Designing a minibinder against a helix-hairpin-helix domain

The target is a helix-hairpin-helix domain-containing protein from the Terrabacteria group.

Target sequence: MLVDLNTADAQALQRIRGVGPALAEAILAHRAENGPFSSVDELVQVKGIGAASLEKMRPHCYVGDGGAED

Starting binder sequence: MDEEEYRKAKAFLLRVLEELLEKAEDPDVRFIIRLALKMLREENDPAAMDGYERDTEVLAEEVMGVSAEEFERELEEAVA

All structures here, and every gain, loss or lack of change in binding, come from computation rather than measurement.

1. The first variant has valine in place of Arg54, a residue in the binder's third helix that hydrogen-bonds to the backbone of target Gln14 and lies against target Gly18 and Val19. The substitution is predicted to diminish binding greatly. No reliable bound arrangement emerges. Valine is short, branches close to the backbone and has no polar group, so it probably suits neither the helix nor the exposed target loop. The starting design remains the parent.

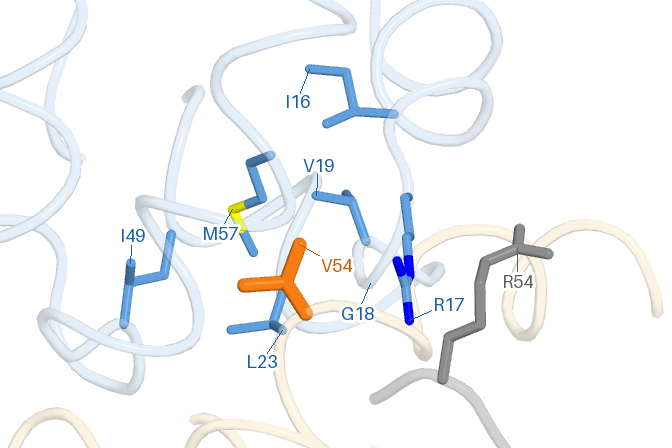
Valine in place of binder Arg54, laid onto the parent's pose near target Gly18 and Val19, with the old side chain gray, the new one orange and target residues blue. Each close-up shows one of several predicted models, with close polar atoms joined by dashes; the text follows the consensus of the predictions, so the two can differ.

2. Two substitutions are made in the binder's second helix: proline in place of Asp28, which forms a salt bridge with target Lys47, and arginine in place of Ala36, which grazes target Ala22. The predicted effect is strongly negative, and the parent stays. The binder's position on the target becomes uncertain. Proline removes a charge partner and may distort the helix, while arginine may crowd the interface, but their effects cannot be separated.

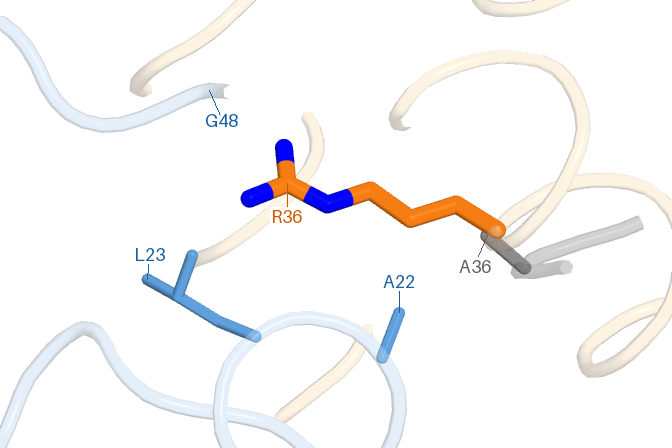
Arginine in place of binder Ala36, with target Ala22, Leu23 and Gly48.

3. This variant has proline in place of binder Arg54, the residue that reaches the target's Gln14, Gly18 and Val19. It is predicted to bind far more weakly and is set aside. The complex has no dependable modelled structure. Proline lacks the backbone NH needed for regular helical hydrogen bonding, so it may disturb the helix that also carries the binder's Asp55 and Val58.

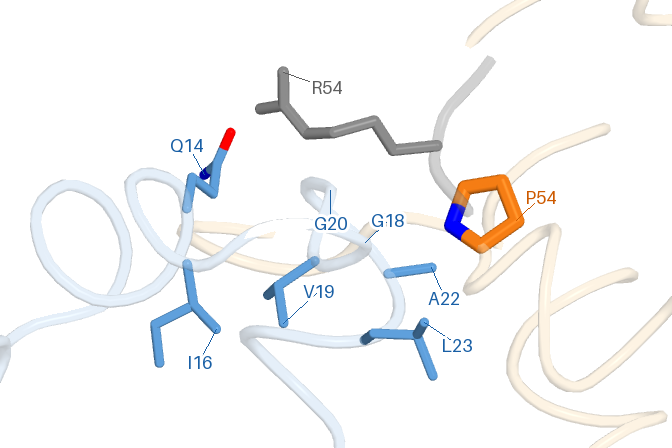
Proline in place of binder Arg54, laid onto the parent's pose near target Gln14, Gly18, Val19 and Gly20.

4. Phenylalanine is introduced in place of Glu62, which sits in the binder's third helix and rests on target Gly48. Predicted binding is stronger, and this variant becomes the parent. The ring covers target Gly48, Ile49 and Gly50. Nearby, binder Val58 gains contact with target Met57, and binder Glu61 hydrogen-bonds to target Ser53. Glycines leave the backbone of a loop exposed, which probably gives a flat ring a good surface to lie on.

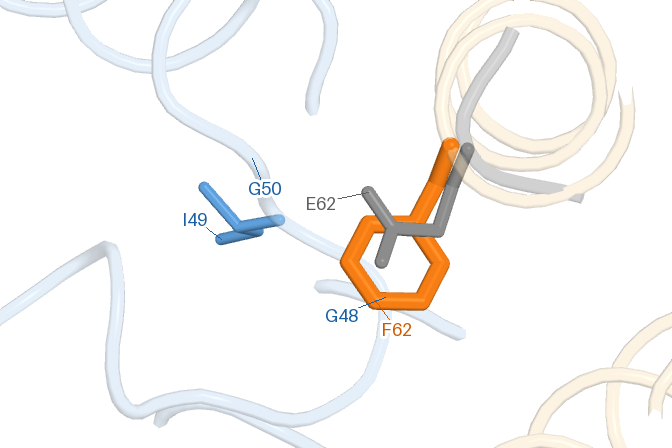
Phenylalanine in place of binder Glu62, with target Gly48, Ile49 and Gly50.

5. The next variant has lysine in place of binder Arg54. In the new parent, this arginine hydrogen-bonds to the backbone of target Gln14 and Val19 and touches target Gly18 and Val19. Predicted binding is essentially unchanged, so the parent is retained. Lysine still lies against Gly18 and Val19 but makes neither hydrogen bond, suggesting that those bonds add little overall.

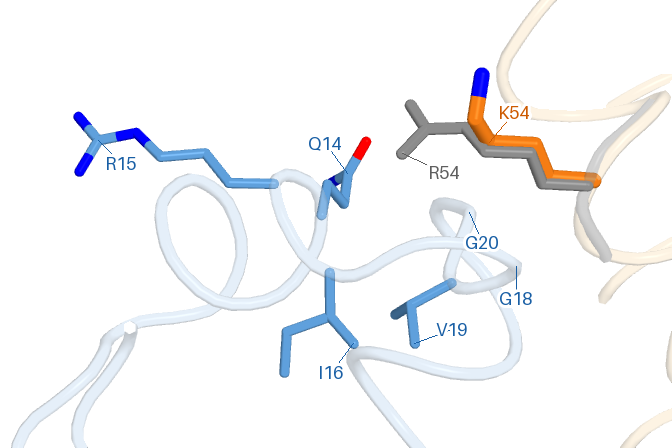
Lysine in place of binder Arg54, with the target segment from Gln14 to Gly20.

6. Aspartate in place of binder Arg54 is combined with glutamate in place of binder Phe62. The old residues contact the target loops around Gly18 and Gly48, respectively. The pair is expected to reduce affinity sharply and is not kept. No trustworthy pose is found. Glutamate undoes the gain of variant 4, and the short, negative aspartate may be poorly suited to the target's backbone carbonyls. How the loss divides between them is unknown.

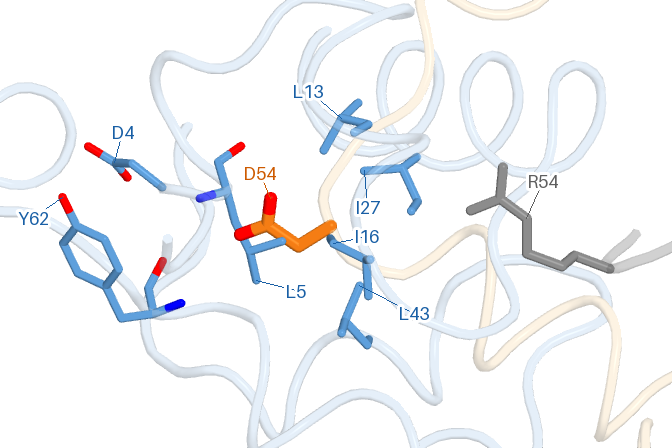
Aspartate in place of binder Arg54, laid onto the parent's pose, with target residues including Leu5, Leu13, Ile16 and Ile27.

7. Here the binder has tryptophan in place of Asp55 and isoleucine in place of Val58. Asp55 hydrogen-bonds to the backbone of target Gly20, Ala22 and Leu23, while Val58 touches target Gly18, Leu23, Ser53 and Met57. The predicted effect is severely negative, leaving the parent in place. The model cannot settle on a bound arrangement. Tryptophan cannot reproduce the aspartate's hydrogen bonds, and both new residues add bulk, so either could contribute.

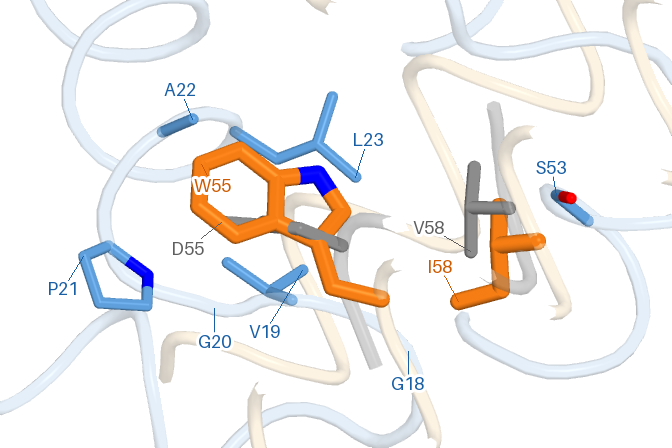
Tryptophan in place of binder Asp55 and isoleucine in place of Val58, laid onto the parent's pose beside target Gly18 to Leu23 and Ser53.

8. Isoleucine in place of binder Asp55 is the only substitution in this variant. The aspartate sits against target Gly20, Pro21 and Ala22, where a loop enters a helix. Predicted binding is much weaker, and the variant is dropped. Again the binder has no well-defined position. The first turn of a helix exposes backbone NH groups and favors a nearby negative charge. Aspartate probably caps this turn of the target, which a hydrocarbon side chain cannot do.

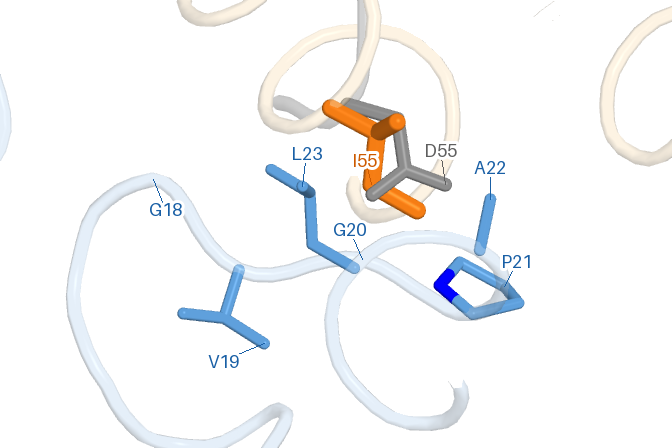
Isoleucine in place of binder Asp55, laid onto the parent's pose beside target Gly18 to Leu23.

9. Asparagine is placed in the binder's second helix in place of Val29, which only brushes target Lys47 and Gly48. This is predicted to diminish binding, so valine stays. Asparagine keeps a faint contact with Gly48, and the surrounding interface shifts. Binder Ile32 trades target Ala26 for Lys47, and binder Leu59 meets target Gly48. Binder Leu35 and Val58 lose target Glu25 and Ser53, respectively. Valine may matter mainly by holding its neighbors in position.

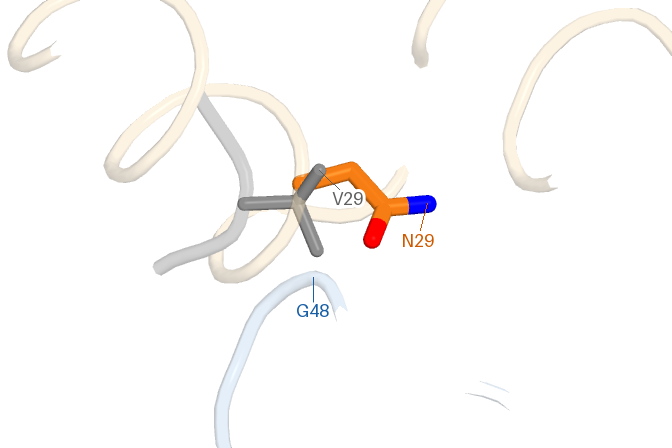
Asparagine in place of binder Val29, with target Gly48.

10. This variant has isoleucine in place of binder Phe62, whose ring spans target Gly48, Ile49 and Gly50. It is predicted to bind much more weakly, and phenylalanine is kept. Isoleucine reaches Gly48 and Ile49 but not Gly50. Binder Ile32 gains target Lys47, while binder Leu35, Asp55 and Val58 lose target Glu25, Pro21 and Met57, respectively. Hydrophobicity alone seems insufficient at this position, where a broad, flat side chain probably fits better.

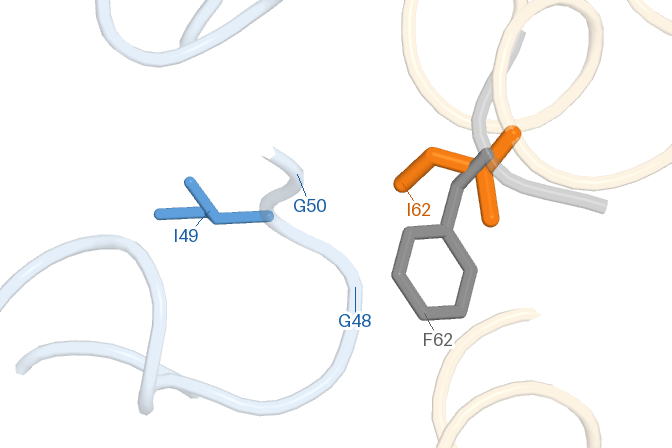
Isoleucine in place of binder Phe62, with target Gly48, Ile49 and Gly50.

11. Tyrosine in place of binder Phe62 adds a hydroxyl to the ring that lies on the target's Gly48 to Gly50 loop. The predicted effect is neutral, and the parent is unchanged. Tyrosine covers the same stretch of loop, although binder Val58 no longer touches target Met57. The aromatic ring appears to be the useful feature.

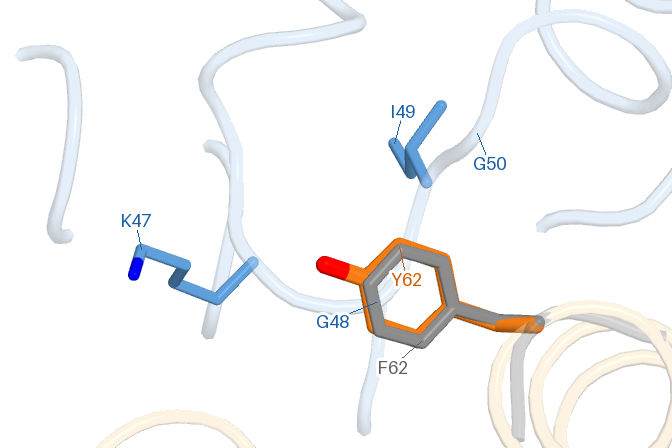
Tyrosine in place of binder Phe62, with target Lys47 to Gly50.

12. The binder next receives tyrosine in place of Arg54, which contacts target Gln14, Gly18 and Val19. This variant is predicted to bind about as tightly as the parent and is not adopted. Tyrosine rests on Gly18 alone, without the arginine's hydrogen bonds. Positive charge therefore seems unnecessary here, and a side chain long enough to lie along the loop may suffice.

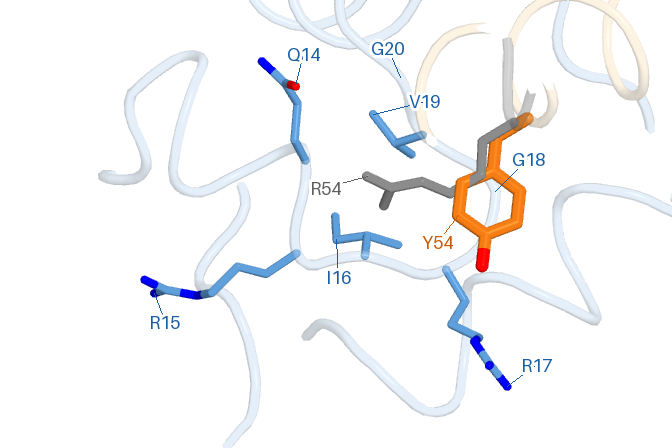
Tyrosine in place of binder Arg54, with target Gln14 to Gly20.

13. Phenylalanine in place of Tyr52 removes a hydroxyl from a residue in the binder's third helix that leans on target Pro21. Predicted binding holds steady, and tyrosine stays. The new ring keeps the contact with Pro21. Aromatic rings commonly stack against proline, and the hydroxyl apparently contributes little.

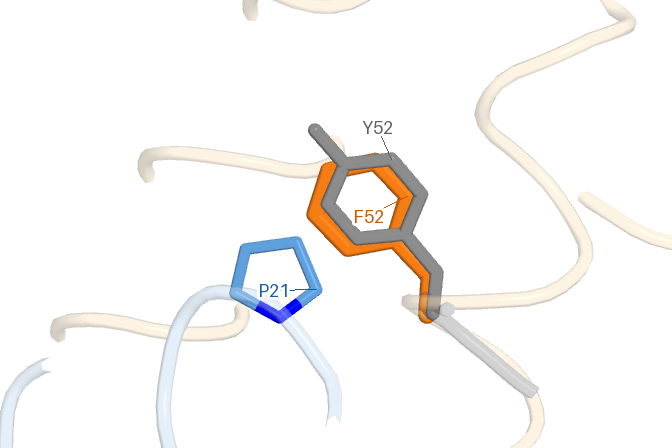
Phenylalanine in place of binder Tyr52, with target Pro21.

14. In the binder's second helix, tryptophan in place of Leu35 accompanies serine in place of Ala36. The leucine touches target Ala22 and Glu25, and the alanine just reaches Ala22. Together the substitutions are expected to reduce affinity, and neither is kept. Tryptophan contacts Ala22 but not Glu25, while serine remains at the fringe of Ala22. Binder Ile32 gains target Lys47, and binder Asp55 loses target Pro21. The indole may fit poorly, or serine may weaken the helix, but neither is tested alone.

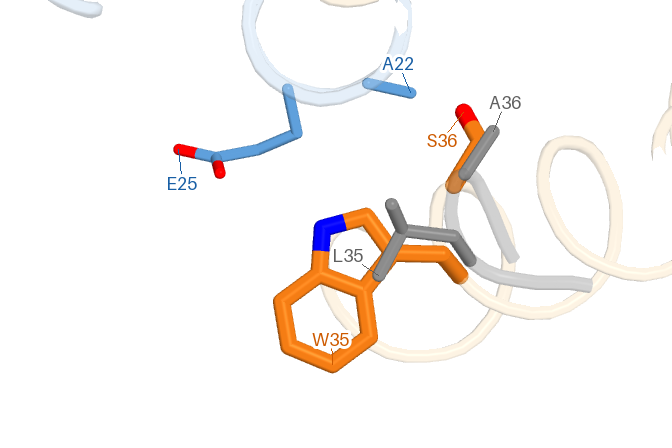
Tryptophan in place of binder Leu35 and serine in place of Ala36, with target Ala22 and Glu25.

15. This variant has aspartate in place of Ala68, a residue in the binder's fourth helix that makes only glancing contact with target Lys56. No appreciable change in binding is predicted, so the parent stands. The aspartate does form a salt bridge with Lys56. An exposed ion pair often does little more than repay the cost of displacing water, which may explain the lack of benefit.

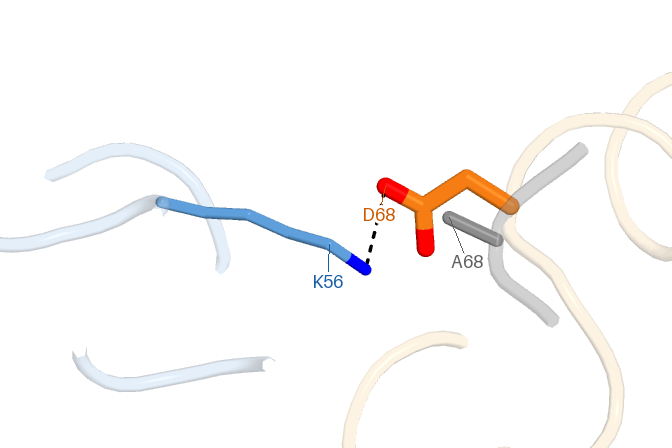
Aspartate in place of binder Ala68, with target Lys56.

16. Glutamine is introduced in place of binder Arg54, which touches target Gly18 and hydrogen-bonds to the backbone of target Gln14 and Val19. The substitution is predicted to boost binding, and the variant becomes the parent. Glutamine lies against Gly18 and hydrogen-bonds to its backbone. Binder Glu57 gains a salt bridge with target Lys56, while binder Asp55 loses contact with target Pro21. The amide probably has a suitable reach for this loop. Removing a positive charge cannot easily be the whole explanation, since uncharged tyrosine gives no gain.

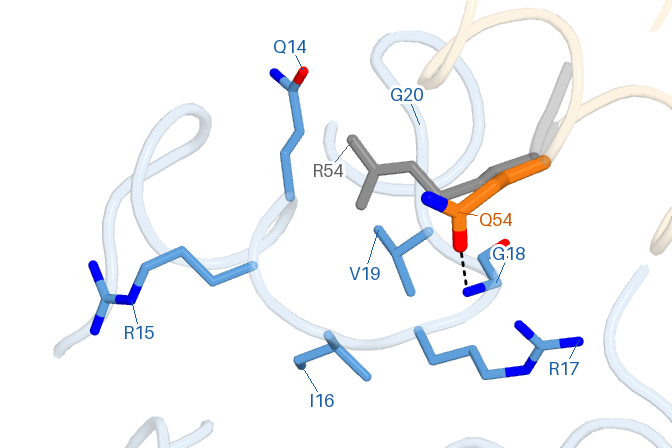
Glutamine in place of binder Arg54, with target Gln14 to Gly20.

17. Tyrosine in place of binder Leu35 changes the side chain that lies across target Ala22 and Glu25. The predicted effect is negligible, and leucine is retained. Tyrosine preserves both contacts, but binder Met39 loses touch with target Pro21 and Ala22. The position evidently accepts a ring, although any benefit may be offset by the loss at Met39.

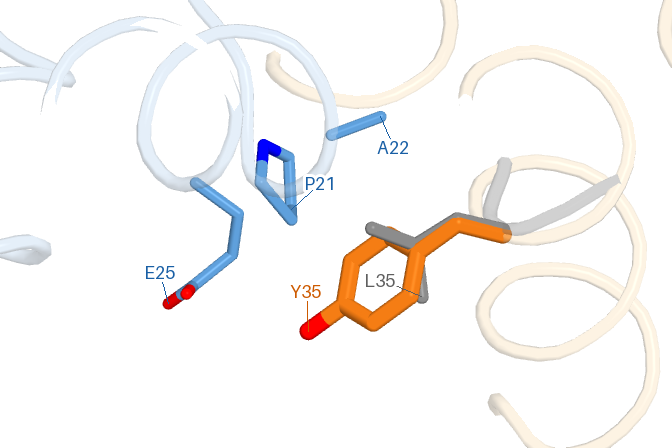
Tyrosine in place of binder Leu35, with target Pro21, Ala22 and Glu25.

18. The binder's fourth helix receives isoleucine in place of Glu72, which forms a salt bridge with target Arg17 in the parent. Predicted binding is weaker, so glutamate stays. Isoleucine makes no consistent contact with the target, and the salt bridge between binder Glu57 and target Lys56 also disappears. Acidic residues probably help hold this side of the binder against the target's basic side chains.

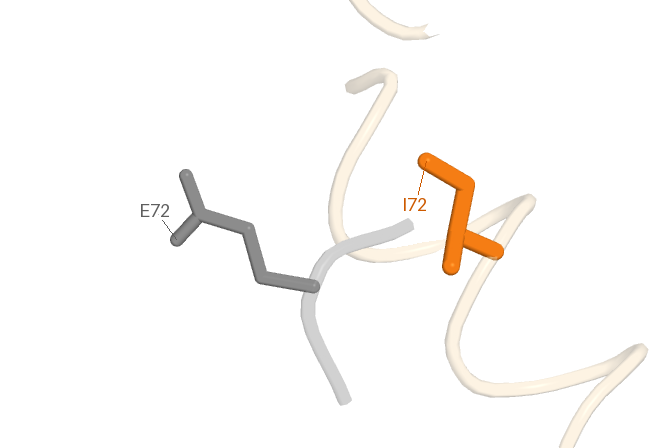
Isoleucine in place of binder Glu72, with the old binder laid onto the new pose and no target residue close enough to be drawn.

19. This variant has tyrosine in place of binder Ile32 and threonine in place of binder Val58. The isoleucine touches target Ala26, and the valine touches target Gly18, Leu23, Ser53 and Met57. The pair is expected to enhance affinity, and both substitutions are kept. Tyrosine extends across target Glu25, Ala26 and Lys47. Threonine contacts target Leu23 and Ile49 and hydrogen-bonds to the backbone of Gly18. The ring's wider coverage and the new hydrogen bond from a valine-sized residue are both plausible causes, but neither substitution is isolated.

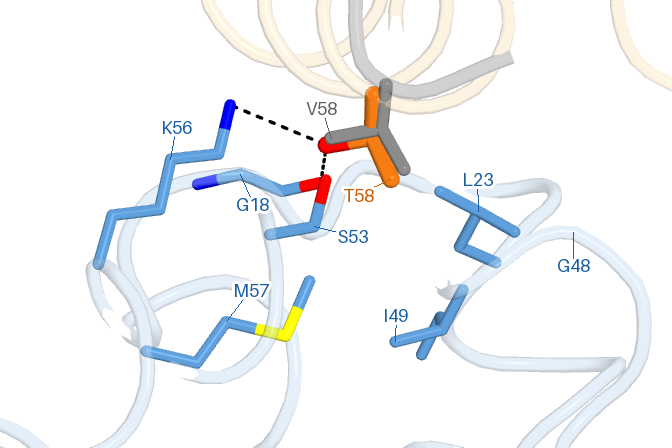
Threonine in place of binder Val58, with target residues including Gly18, Leu23, Ile49, Ser53 and Met57.

Variant 19 is the best design overall. It differs from the start by Tyr32, Gln54, Thr58 and Phe62, has a confidently modelled interface, and is predicted to bind far more tightly than the starting design.

Final binder sequence: MDEEEYRKAKAFLLRVLEELLEKAEDPDVRFYIRLALKMLREENDPAAMDGYEQDTETLAEFVMGVSAEEFERELEEAVA

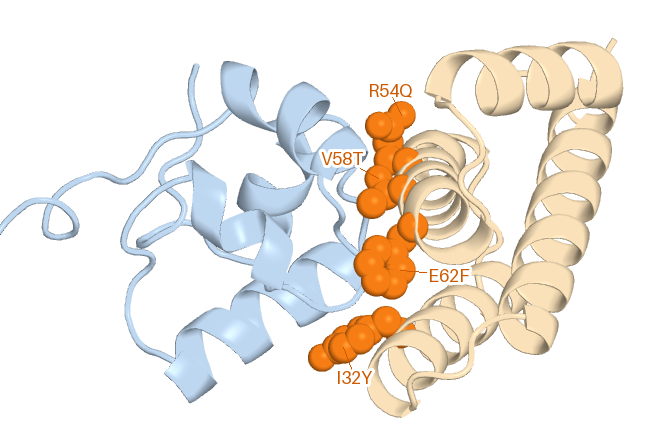
The whole final complex, with the target pale blue, the binder pale orange and the side chains that differ from the start as orange spheres.

The predictions favor a binder whose third helix complements the exposed backbone of the target's glycine-containing loops. Binder position 55 favors aspartate, which hydrogen-bonds to target Gly20, Ala22 and Leu23. Position 62 favors an aromatic ring, phenylalanine or tyrosine, over target Gly48 to Gly50. At position 54, glutamine bonded to target Gly18 does best, while arginine, lysine and tyrosine are tolerated. Threonine at 58 also bonds to Gly18, although its support comes only from its pairing with tyrosine at 32.

Around this center, the predictions favor keeping Val29, leucine or tyrosine at binder position 35 against target Ala22 and Glu25, and an aromatic ring at 52 against target Pro21. Acidic binder residues meet the target's basic ones: Asp28 pairs with Lys47, Glu57 with Arg17 and Lys56, Glu61 with Lys56, and Glu72 with Arg17. Of these, only Glu72 is tested alone, and a further salt bridge from position 68 brings no predicted gain.

The predictions argue against valine or proline at binder position 54, a hydrophobic replacement for Asp55 or Glu72, isoleucine or glutamate at 62, and asparagine at 29. Proline at 28 with arginine at 36, and tryptophan at 35 with serine at 36, are disfavored as pairs.